# Mutations at the interface between a nanobody and SixA

A loop glutamate stood out at the modelled binding site on the target, phosphohistidine phosphatase SixA from Ornithinimicrobiaceae. The binder, a 116-residue nanobody, hydrogen-bonded to it through a stretch of CDR2 backbone, while CDR3 lay against a neighbouring helix and strand. All structures and effects on binding were computed, not measured.

Target sequence: MRTLVLVRHAKAEPTAPGPGGDHERRLEPRGRRDATVLGQTLREVGLAPDLAVVSTGVRAVQTLEAMLEEGGVETWPARRVYDGGVDGVLEAVREVPDHVDILWVVGHEPVMSTTAWELADEEARGIPPVLREEMSGGMPTATAAVLELDLPWSEVALGCARLVGRHTGRSS

Starting nanobody: EVQLVESGGGLVQPGRSLTLSCAASGFSGSFNAMGWYRQAPGKQRELVAAIGNKFSKYADSVKGRFTISRDNAKNSIYLQMNSLRPEDTALYYCAAFELREAKIYWGQGTQVTVSS

The predicted pose of the binder on its target:
């Protein structure tokens, strides 16, 4: 059994500080604190990662950095998580070595919630009604969707997973 | 100032081998990941191979033929390219990722040309 944790980046500044555009937008101080809380929550429930994949977008990288704190977890940047849509996320996931048990992927809306929704097979695997309702409205910043799958990462496809949890980091 | 310098490119015949090297300087820590990308004329830059502390990954088109390795003492990575094909012809770039600065550094590239 493998666990996929899809994370929407934490609260970011509305504009970038220089000429780099959207890609260069940074986390707000509140967003960094929320990301740290999210990382702590995930570790407390036994979801510390073996590997993290992160959008190249600065706000996503900063979210992951705050979630990991001093953890020393191997991290792979992926441009396709920034601009490749759902397909870009799936391609990045399919490249993960099969012996990774817990994978974090940090990216953006609407792609993270769409990916979580499309990987889950509600009819065949059963999703608690309350969790289904929460996910249908998208993912707030600093929110993780937790999916379980029984396939190798290279075989991940639509409908292959069970959506089993949701966590949001809020520093107060 | 961080610099990545690639070397080892050249003209080779199909089926032959080539080793690319990339040395990083001007950085006092270690990168979270390093890797090789390539860009053929008229195409987008694509990942070839990447290496972190524990794991490596490869593009499907090079699996079984290319091997990435890392020497942390020299702040260097290497790409052993075996069984080269004309389709491997491209400008090969070294890249290094630093999590704390949210930054990817790029080299200037080394040309690999595979032709008869």
């Amino acid at each position: 059994m493998r666990t996929l944790v899809l994370v929407r980046h934490a609260k970011a500044e509305p504009t970038a500080p220089g000429p780099g555009g959207d890609h260069e937008r940074r986390l707000e101080p509140r967003g960094r604190r929320d990301a740290t809380v999210l990382g702590q929550t995930l570790r407390e429930v036994g979801l510390a990662p073996d590997l993290a994949v992160v959008s190249t977008g600065v706000r996503a990288v900063q979210t992951l950095e705050a979630m990991l704190e001093e953890g020393g977890v191997e991290t792979w940047p992926a441009r396709r998580v920034y601009d490749g849509g759902v397909d870009g996320v799936l391609e990045a996931v399919r490249e993960v070595p099969d012996h990774v048990d817990i994978l974090w992927v940090v990216g953006h809306e609407p792609v993270m919630s769409t990916t979580a929704w499309e990987l889950a097979d509600e009819e065949a695997r059963g999703i608690p009604p309350v969790l289904r309702e929460e996910m249908s409205g998208g993912m707030p910043t600093a929110t993780a969707a937790v999916l379980e799958l029984d396939l190798p990462w290279s075989e991940v496809a639509l409908g292959c997973a069970r959506l089993v949890g949701r966590h949001t980091g809020r520093s107060s | 100032e961080v610099q990545l310098v690639e070397s080892g490119g050249g003209l080779v015949q199909p089926g032959r081998s080539l080793t690319l090297s990339c040395a990083a300087s001007g950085f006092s820590g270690s990168f979270n990941a390093m890797g090789w990308y390539r860009q053929a004329p008229g195409k987008q830059r694509e990942l070839v191979a990447a290496i972190g502390n524990k794991f490596s990954k490869y593009a499907d088109s090079v699996k079984g033929r290319f091997t990435i390795s890392r020497d942390n003492a020299k702040n260097s990575i290497y790409l052993q390219m075996n069984s080269l094909r004309p389709e491997d012809t491209a400008l090969y770039y070294c890249a290094a990722f630093e999590l704390r600065e949210a930054k990817i550094y790029w080299g200037q590239g080394t040309q690999v040309t595979v032709s008869s």

Residues are numbered sequentially along each chain, not by an antibody convention. Each candidate was made from and compared with the parent, the best design up to that point.

## 1. Serine in place of Lys57

In the binder's CDR2, Lys57 rested on target Trp76 and formed a salt bridge with Glu95. Relative to the parent, serine made the predicted interaction weaker and was not kept. It still touched Trp76, but the salt bridge was gone, probably with nothing gained in return.

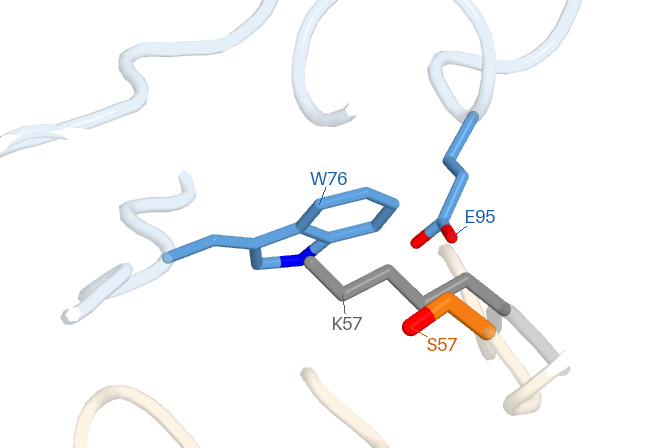
Serine in place of Lys57 near target Trp76 and Glu95, with the old side chain gray, the new one orange and target residues blue. The close-ups each come from a single predicted structure, whose polar contacts are dashed; only those that persist from model to model count as bonds in the text.

## 2. Glutamine in place of Phe97, valines in place of Ala102 and Ile104

In CDR3, Phe97 lay against target Val61, Thr75 and Pro77, Ala102 against Val58 and Val61, and Ile104 against Pro77. This candidate was predicted to underperform the parent by a wide margin and was dropped. It could not be placed reliably on the target. Loss of nonpolar packing was a plausible cause, although the mutations were not separated here.

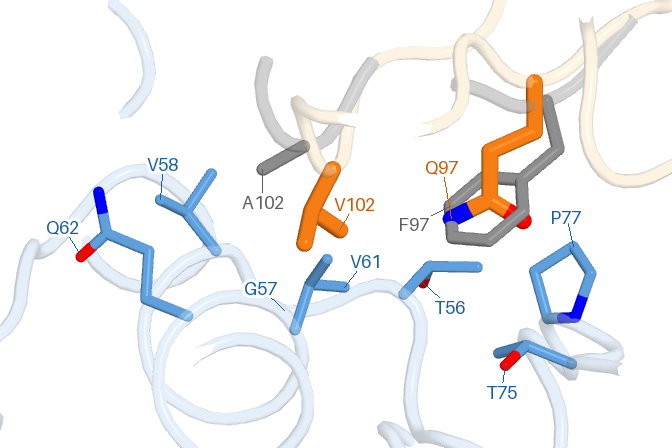
Glutamine in place of Phe97 and valine in place of Ala102, laid onto the parent's pose near target Val58, Val61, Thr75 and Pro77.

## 3. Aspartate in place of Asn32, serine in place of Ala33, tyrosine in place of Phe55

Asn32 and Ala33 of CDR1 only grazed target Thr75. Phe55 of CDR2 sat among target Leu51, Glu74, Trp76, Pro97, His99 and Val100, with its backbone hydrogen-bonded to Glu74. Predicted binding was better than that of the parent, and this candidate became the new parent.

Ser33 gained a hydrogen bond to the Thr75 backbone, and binder Leu99 now reached target Leu64. Asp32 remained peripheral, and Tyr55 kept the contacts of phenylalanine. The serine hydroxyl may have helped, but no single mutation could be credited.

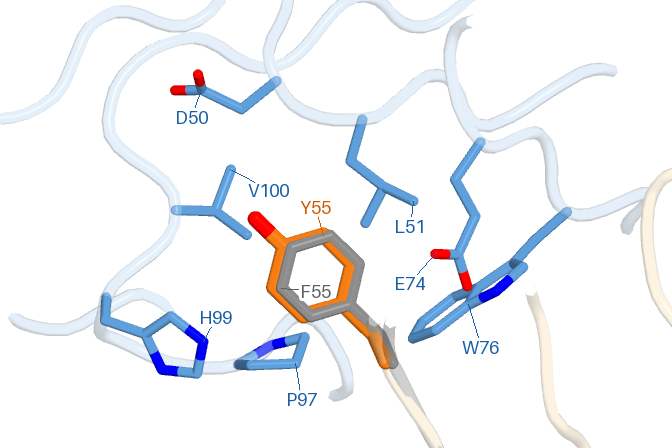
Tyrosine in place of Phe55 among target Leu51, Glu74, Trp76, Pro97, His99 and Val100.

## 4. Glutamine in place of Phe97

The ring of binder Phe97 covered target Val61, Thr75 and Pro77. Glutamine alone made the computed interaction far weaker, and the parent was retained. No dependable pose emerged, suggesting that a flexible, polar amide could not replace the ring on this largely nonpolar patch. This mutation may have sufficed to explain candidate 2.

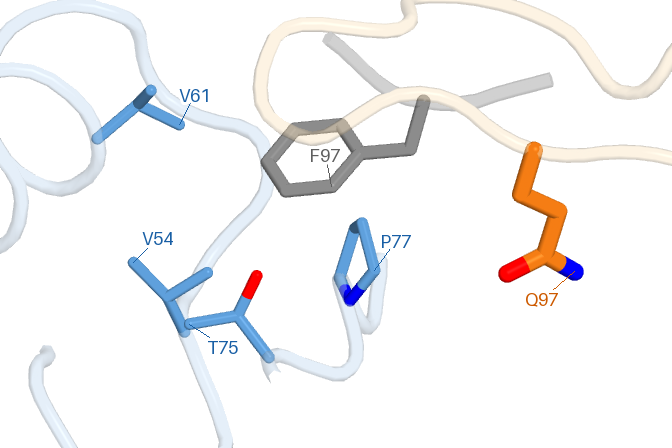
Glutamine in place of Phe97 near target Val54, Val61, Thr75 and Pro77.

## 5. Aspartate in place of Gly52, phenylalanine in place of Asn53, arginine in place of Tyr55

Each of the original CDR2 residues hydrogen-bonded through its backbone to target Glu74, and Tyr55 also filled the adjoining pocket. Modelled binding was far worse than that of the parent, so the mutations were discarded. The complex was too uncertain to assign contacts. Aspartate may have crowded the loop or repelled Glu74, while arginine removed an aromatic ring from the pocket.

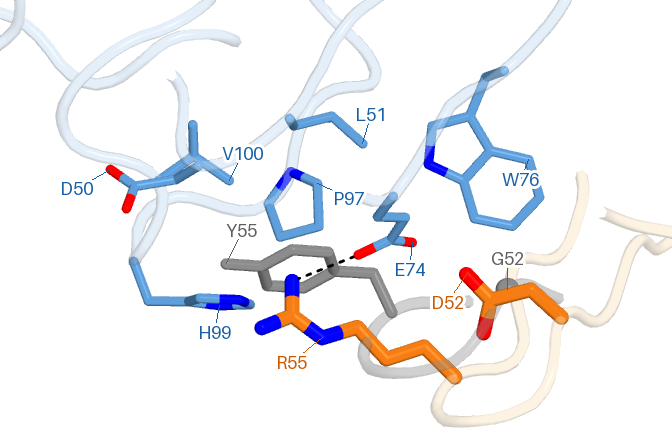
Arginine in place of Tyr55 and aspartate in place of Gly52 near target Glu74, Trp76 and His99.

## 6. Threonine in place of Tyr55

Binder Tyr55 contacted target Leu51, Glu74, Trp76, Pro97, His99 and Val100. The nanobody carrying threonine underperformed the parent in predicted binding and was set aside. Thr55 hydrogen-bonded to Glu74 but packed only against that residue and Pro97. The hydrogen bonds from binder Ser33, Gly52 and Asn53 also disappeared. The short side chain probably left the pocket underfilled and unsettled the nearby loops.

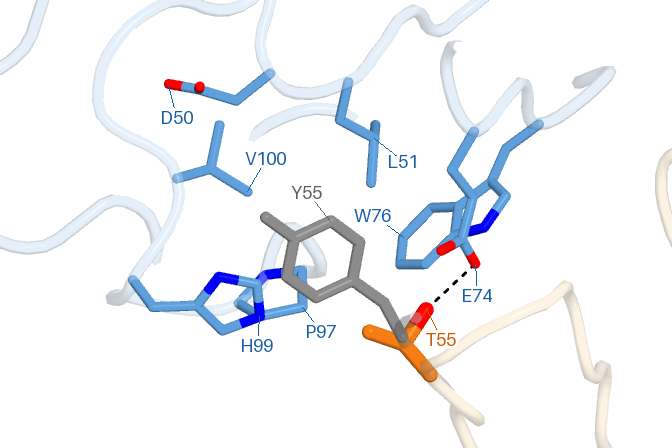
Threonine in place of Tyr55 near target Leu51, Glu74 and Pro97.

## 7. Arginine in place of Tyr55

The same binder tyrosine, seated between target Glu74 and the loop bearing His99, was next changed to arginine. Relative to the parent, this made the predicted interaction weaker, and tyrosine stayed. Arg55 kept the backbone bond to Glu74, formed a salt bridge with it and hydrogen-bonded to His99. However, packing on target Leu51, Trp76 and Val100 was lost, as was the bond from binder Ser33. The new polar contacts apparently did not repay the lost nonpolar ones.

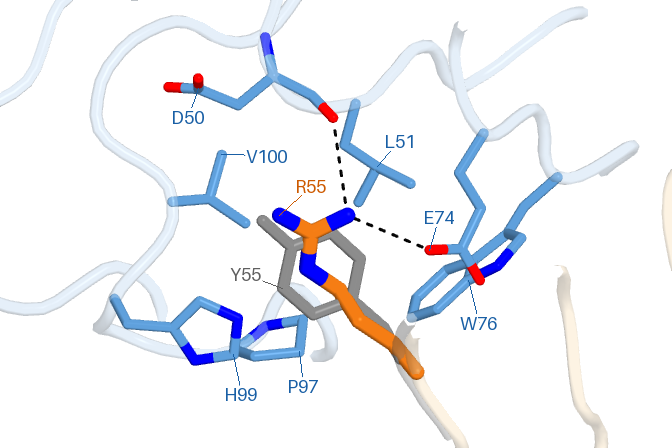
Arginine in place of Tyr55 near target Glu74, Pro97 and His99.

## 8. Threonine in place of Ser56, arginine in place of Lys57, valine in place of Ile104

Binder Ser56 brushed target Trp76 and Pro97, and Ile104 touched target Pro77. Binder Lys57 lay on Trp76 and paired with Glu95, close to the like charge of target Arg80. This candidate roughly matched the parent in computed binding and did not replace it.

Arg57 preserved the salt bridge, the Trp76 contact and the proximity to Arg80, whereas binder Thr56 and Val104 made no persistent contact. The hydrogen bonds from binder Ser33 and Gly52 were lost, along with the contact between Leu99 and target Leu64. The contacts did not explain why these losses were tolerated.

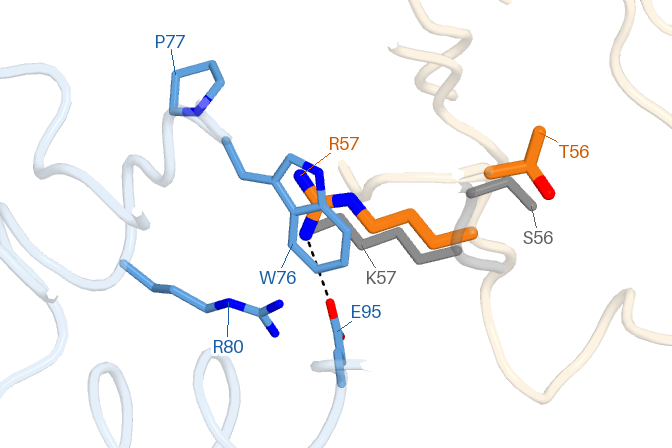
Arginine in place of Lys57 and threonine in place of Ser56 near target Trp76, Pro77, Arg80 and Glu95.

## 9. Lysine in place of Ser33

Ser33 of CDR1 hydrogen-bonded to the backbone of target Thr75. Predicted binding with lysine was far worse than that of the parent, and serine was kept. No reliable binding arrangement was found. A long, charged side chain probably could not fit so close to the target strand.

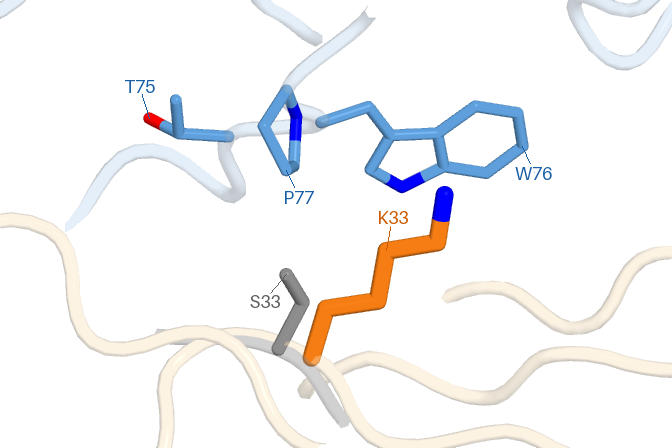
Lysine in place of Ser33 near target Thr75, Trp76 and Pro77.

## 10. Threonine in place of Tyr55, glutamine in place of Phe97, tyrosine in place of Ala102

Binder Tyr55 occupied the pocket beside target Glu74, Phe97 covered target Val61, Thr75 and Pro77, and Ala102 touched Val61. Together, the mutations made the modelled interaction far weaker than the parent's, and none was adopted. The nanobody's position was poorly defined. Threonine and glutamine had each been unfavorable alone, so the effect of Tyr102 remained unknown.

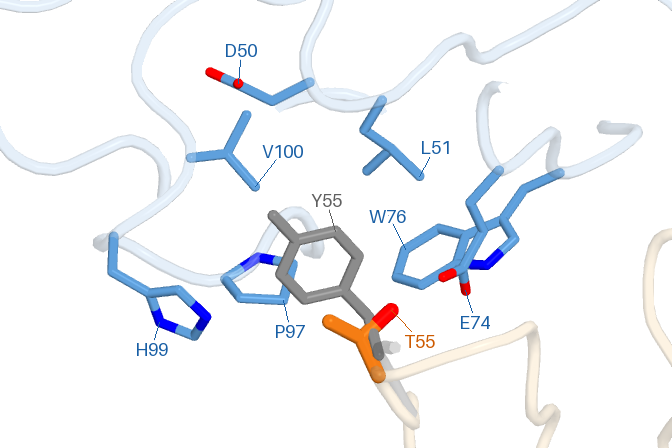
Threonine in place of Tyr55, laid onto the parent's pose near target Glu74, Trp76 and Pro97.

## 11. Asparagine in place of Ser56

Ser56 of CDR2 made only glancing contact with target Trp76 and Pro97. The nanobody carrying asparagine was predicted to underperform the parent and was not retained. Asn56 touched the same residues just as lightly, so the contacts offered no explanation.

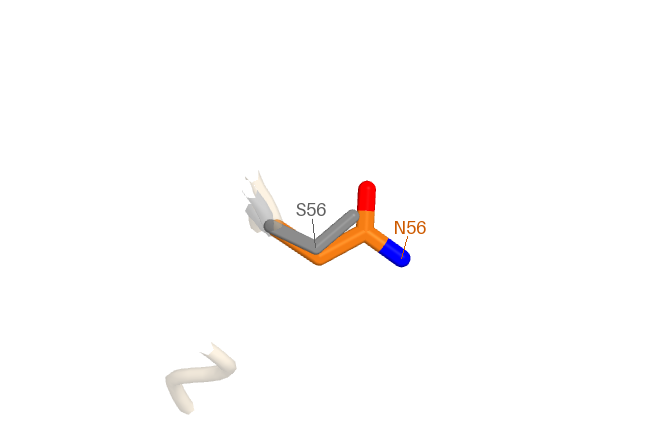
Asparagine in place of Ser56, with no target residue close enough to be drawn.

## 12. Leucine in place of Tyr55

The ring of binder Tyr55 reached across its pocket to target Pro97 and Val100. Computed binding with leucine was worse than that of the parent, which was kept. Leu55 retained the backbone bond and packed against target Leu51, Glu74, Trp76 and His99, but missed Pro97 and Val100. Binder Lys57 was also no longer close to target Arg80. Hydrophobicity alone seemed insufficient in a pocket better filled by a broad, flat ring.

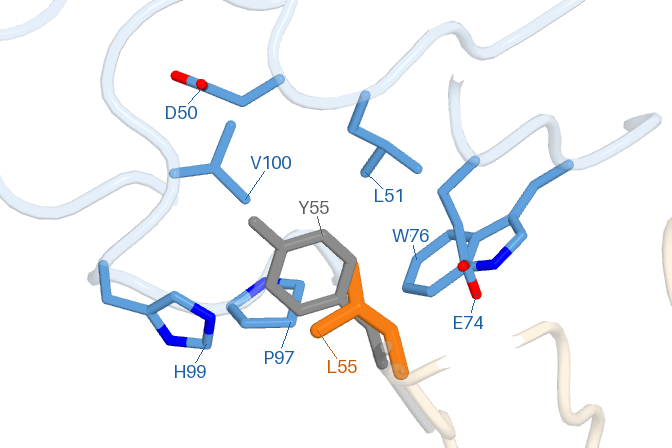
Leucine in place of Tyr55 near target Leu51, Trp76, Pro97 and Val100.

## 13. Phenylalanine in place of Ile51

Ile51 of CDR2 had only marginal contact with target Glu74. Relative to the parent, phenylalanine made the predicted interaction weaker and was rejected. Phe51 found no lasting partner on the target, although binder Ile104 gained contact with target Thr56. The contacts left the decline unexplained, but the larger ring may have disturbed the base of CDR2.

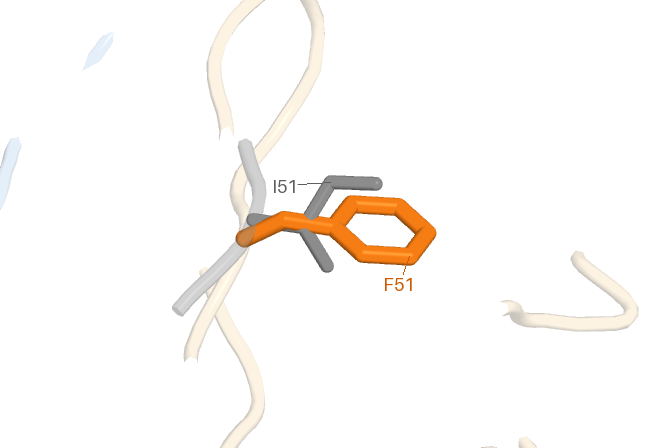
Phenylalanine in place of Ile51, with no target residue near enough to appear.

## 14. Tyrosine in place of Ile104

Ile104 of CDR3 leaned on target Pro77. The tyrosine candidate fell short of the parent in modelled binding and was not carried forward. Tyr104 kept that contact, packed against target Thr56 and hydrogen-bonded to its backbone, while binder Ser33 lost its bond to Thr75. Accommodating the ring may have shifted the nanobody at a cost exceeding the local gain.

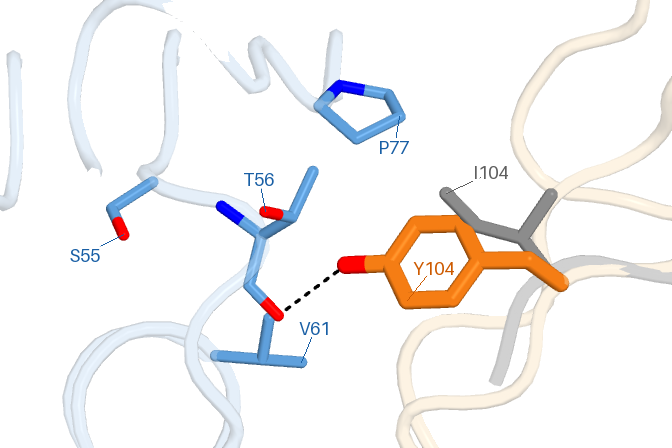
Tyrosine in place of Ile104 near target Ser55, Thr56, Val61 and Pro77.

## 15. Tyrosine in place of Phe97

This mutation added only a hydroxyl to the binder ring lying on target Val61, Thr75 and Pro77. Predicted binding was far worse than that of the parent, and phenylalanine remained. No trustworthy complex was obtained. Taken with the glutamine result, this suggested a snug, nonpolar site with little tolerance for a buried polar group.

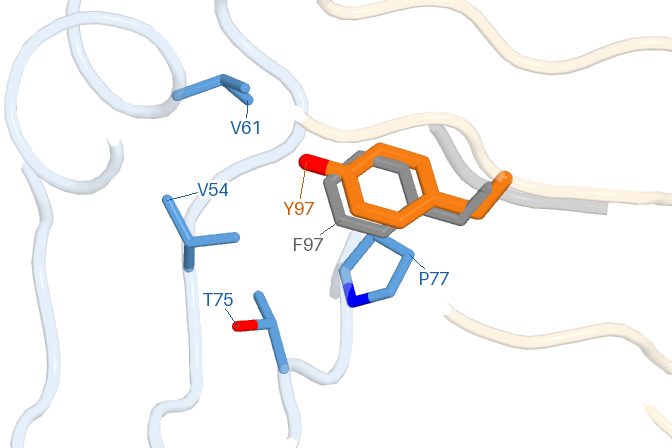
Tyrosine in place of Phe97 near target Val54, Val61, Thr75 and Pro77.

## 16. Glycine in place of Lys57

Binder Lys57 packed against target Trp76 and Glu95, forming a salt bridge with the latter near target Arg80. Relative to the parent, glycine made the predicted interaction far stronger, and the mutation was kept.

Gly57 only skimmed Trp76 and Glu95. Binder Ala50 now packed against Trp76, Tyr55 exchanged its Trp76 contact for one with target Asp50, and framework Lys63 hydrogen-bonded to the backbone of target Arg94. Relief of repulsion from Arg80 was unlikely to be the whole reason, because serine had also removed the charge and fared worse, albeit in the starting design. Glycine's lack of a side chain, or its backbone freedom, may have let the nanobody settle more closely around Trp76.

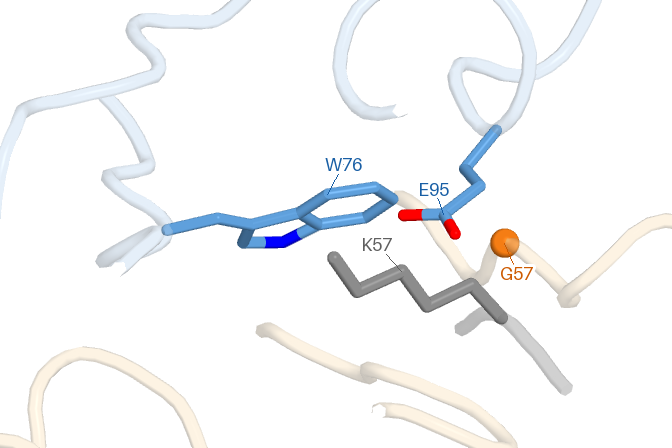
Glycine in place of Lys57 near target Trp76 and Glu95.

## The resulting design and the preferences of the site

Candidate 16 was the best design overall and was predicted to bind far better than the starting nanobody, with a confidently modelled interface. It carried Asp32, Ser33 and Tyr55 from candidate 3, together with Gly57.

Final nanobody: EVQLVESGGGLVQPGRSLTLSCAASGFSGSFDSMGWYRQAPGKQRELVAAIGNKYSGYADSVKGRFTISRDNAKNSIYLQMNSLRPEDTALYYCAAFELREAKIYWGQGTQVTVSS

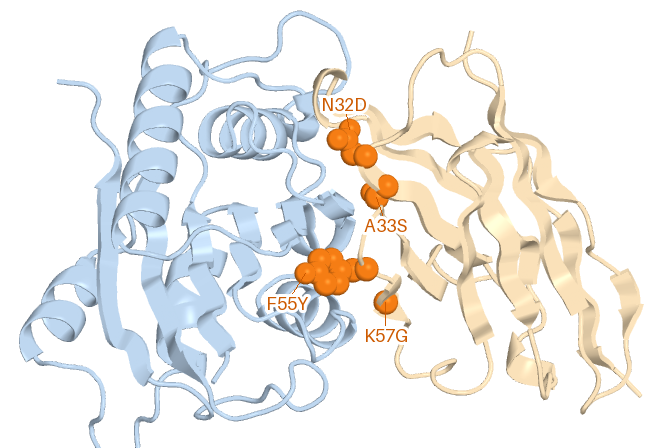
The whole final complex, with the target pale blue, the binder pale orange and side chains that differ from the start as orange spheres.

The predictions favored a binder with two aromatic anchors. Position 97 called for phenylalanine against target Val54, Val61, Thr75 and Pro77, where glutamine and even tyrosine were very costly. Position 55 suited a broad ring, tyrosine in the best design, beside target Leu51, Pro97, His99 and Val100. Threonine, arginine and leucine were all poorer there.

Around these anchors, the models favored a binder backbone at positions 52 to 55 hydrogen-bonded to target Glu74, a small residue such as serine at 33 facing target Thr75, and glycine at 57, where serine had not helped. Binder Leu99, Ala102 and Ile104 completed the CDR3 packing. The predictions argued against added bulk in the form of Lys33, Phe51, Asn56 or Tyr104, and against giving up either anchor's close nonpolar fit for extra polar contacts.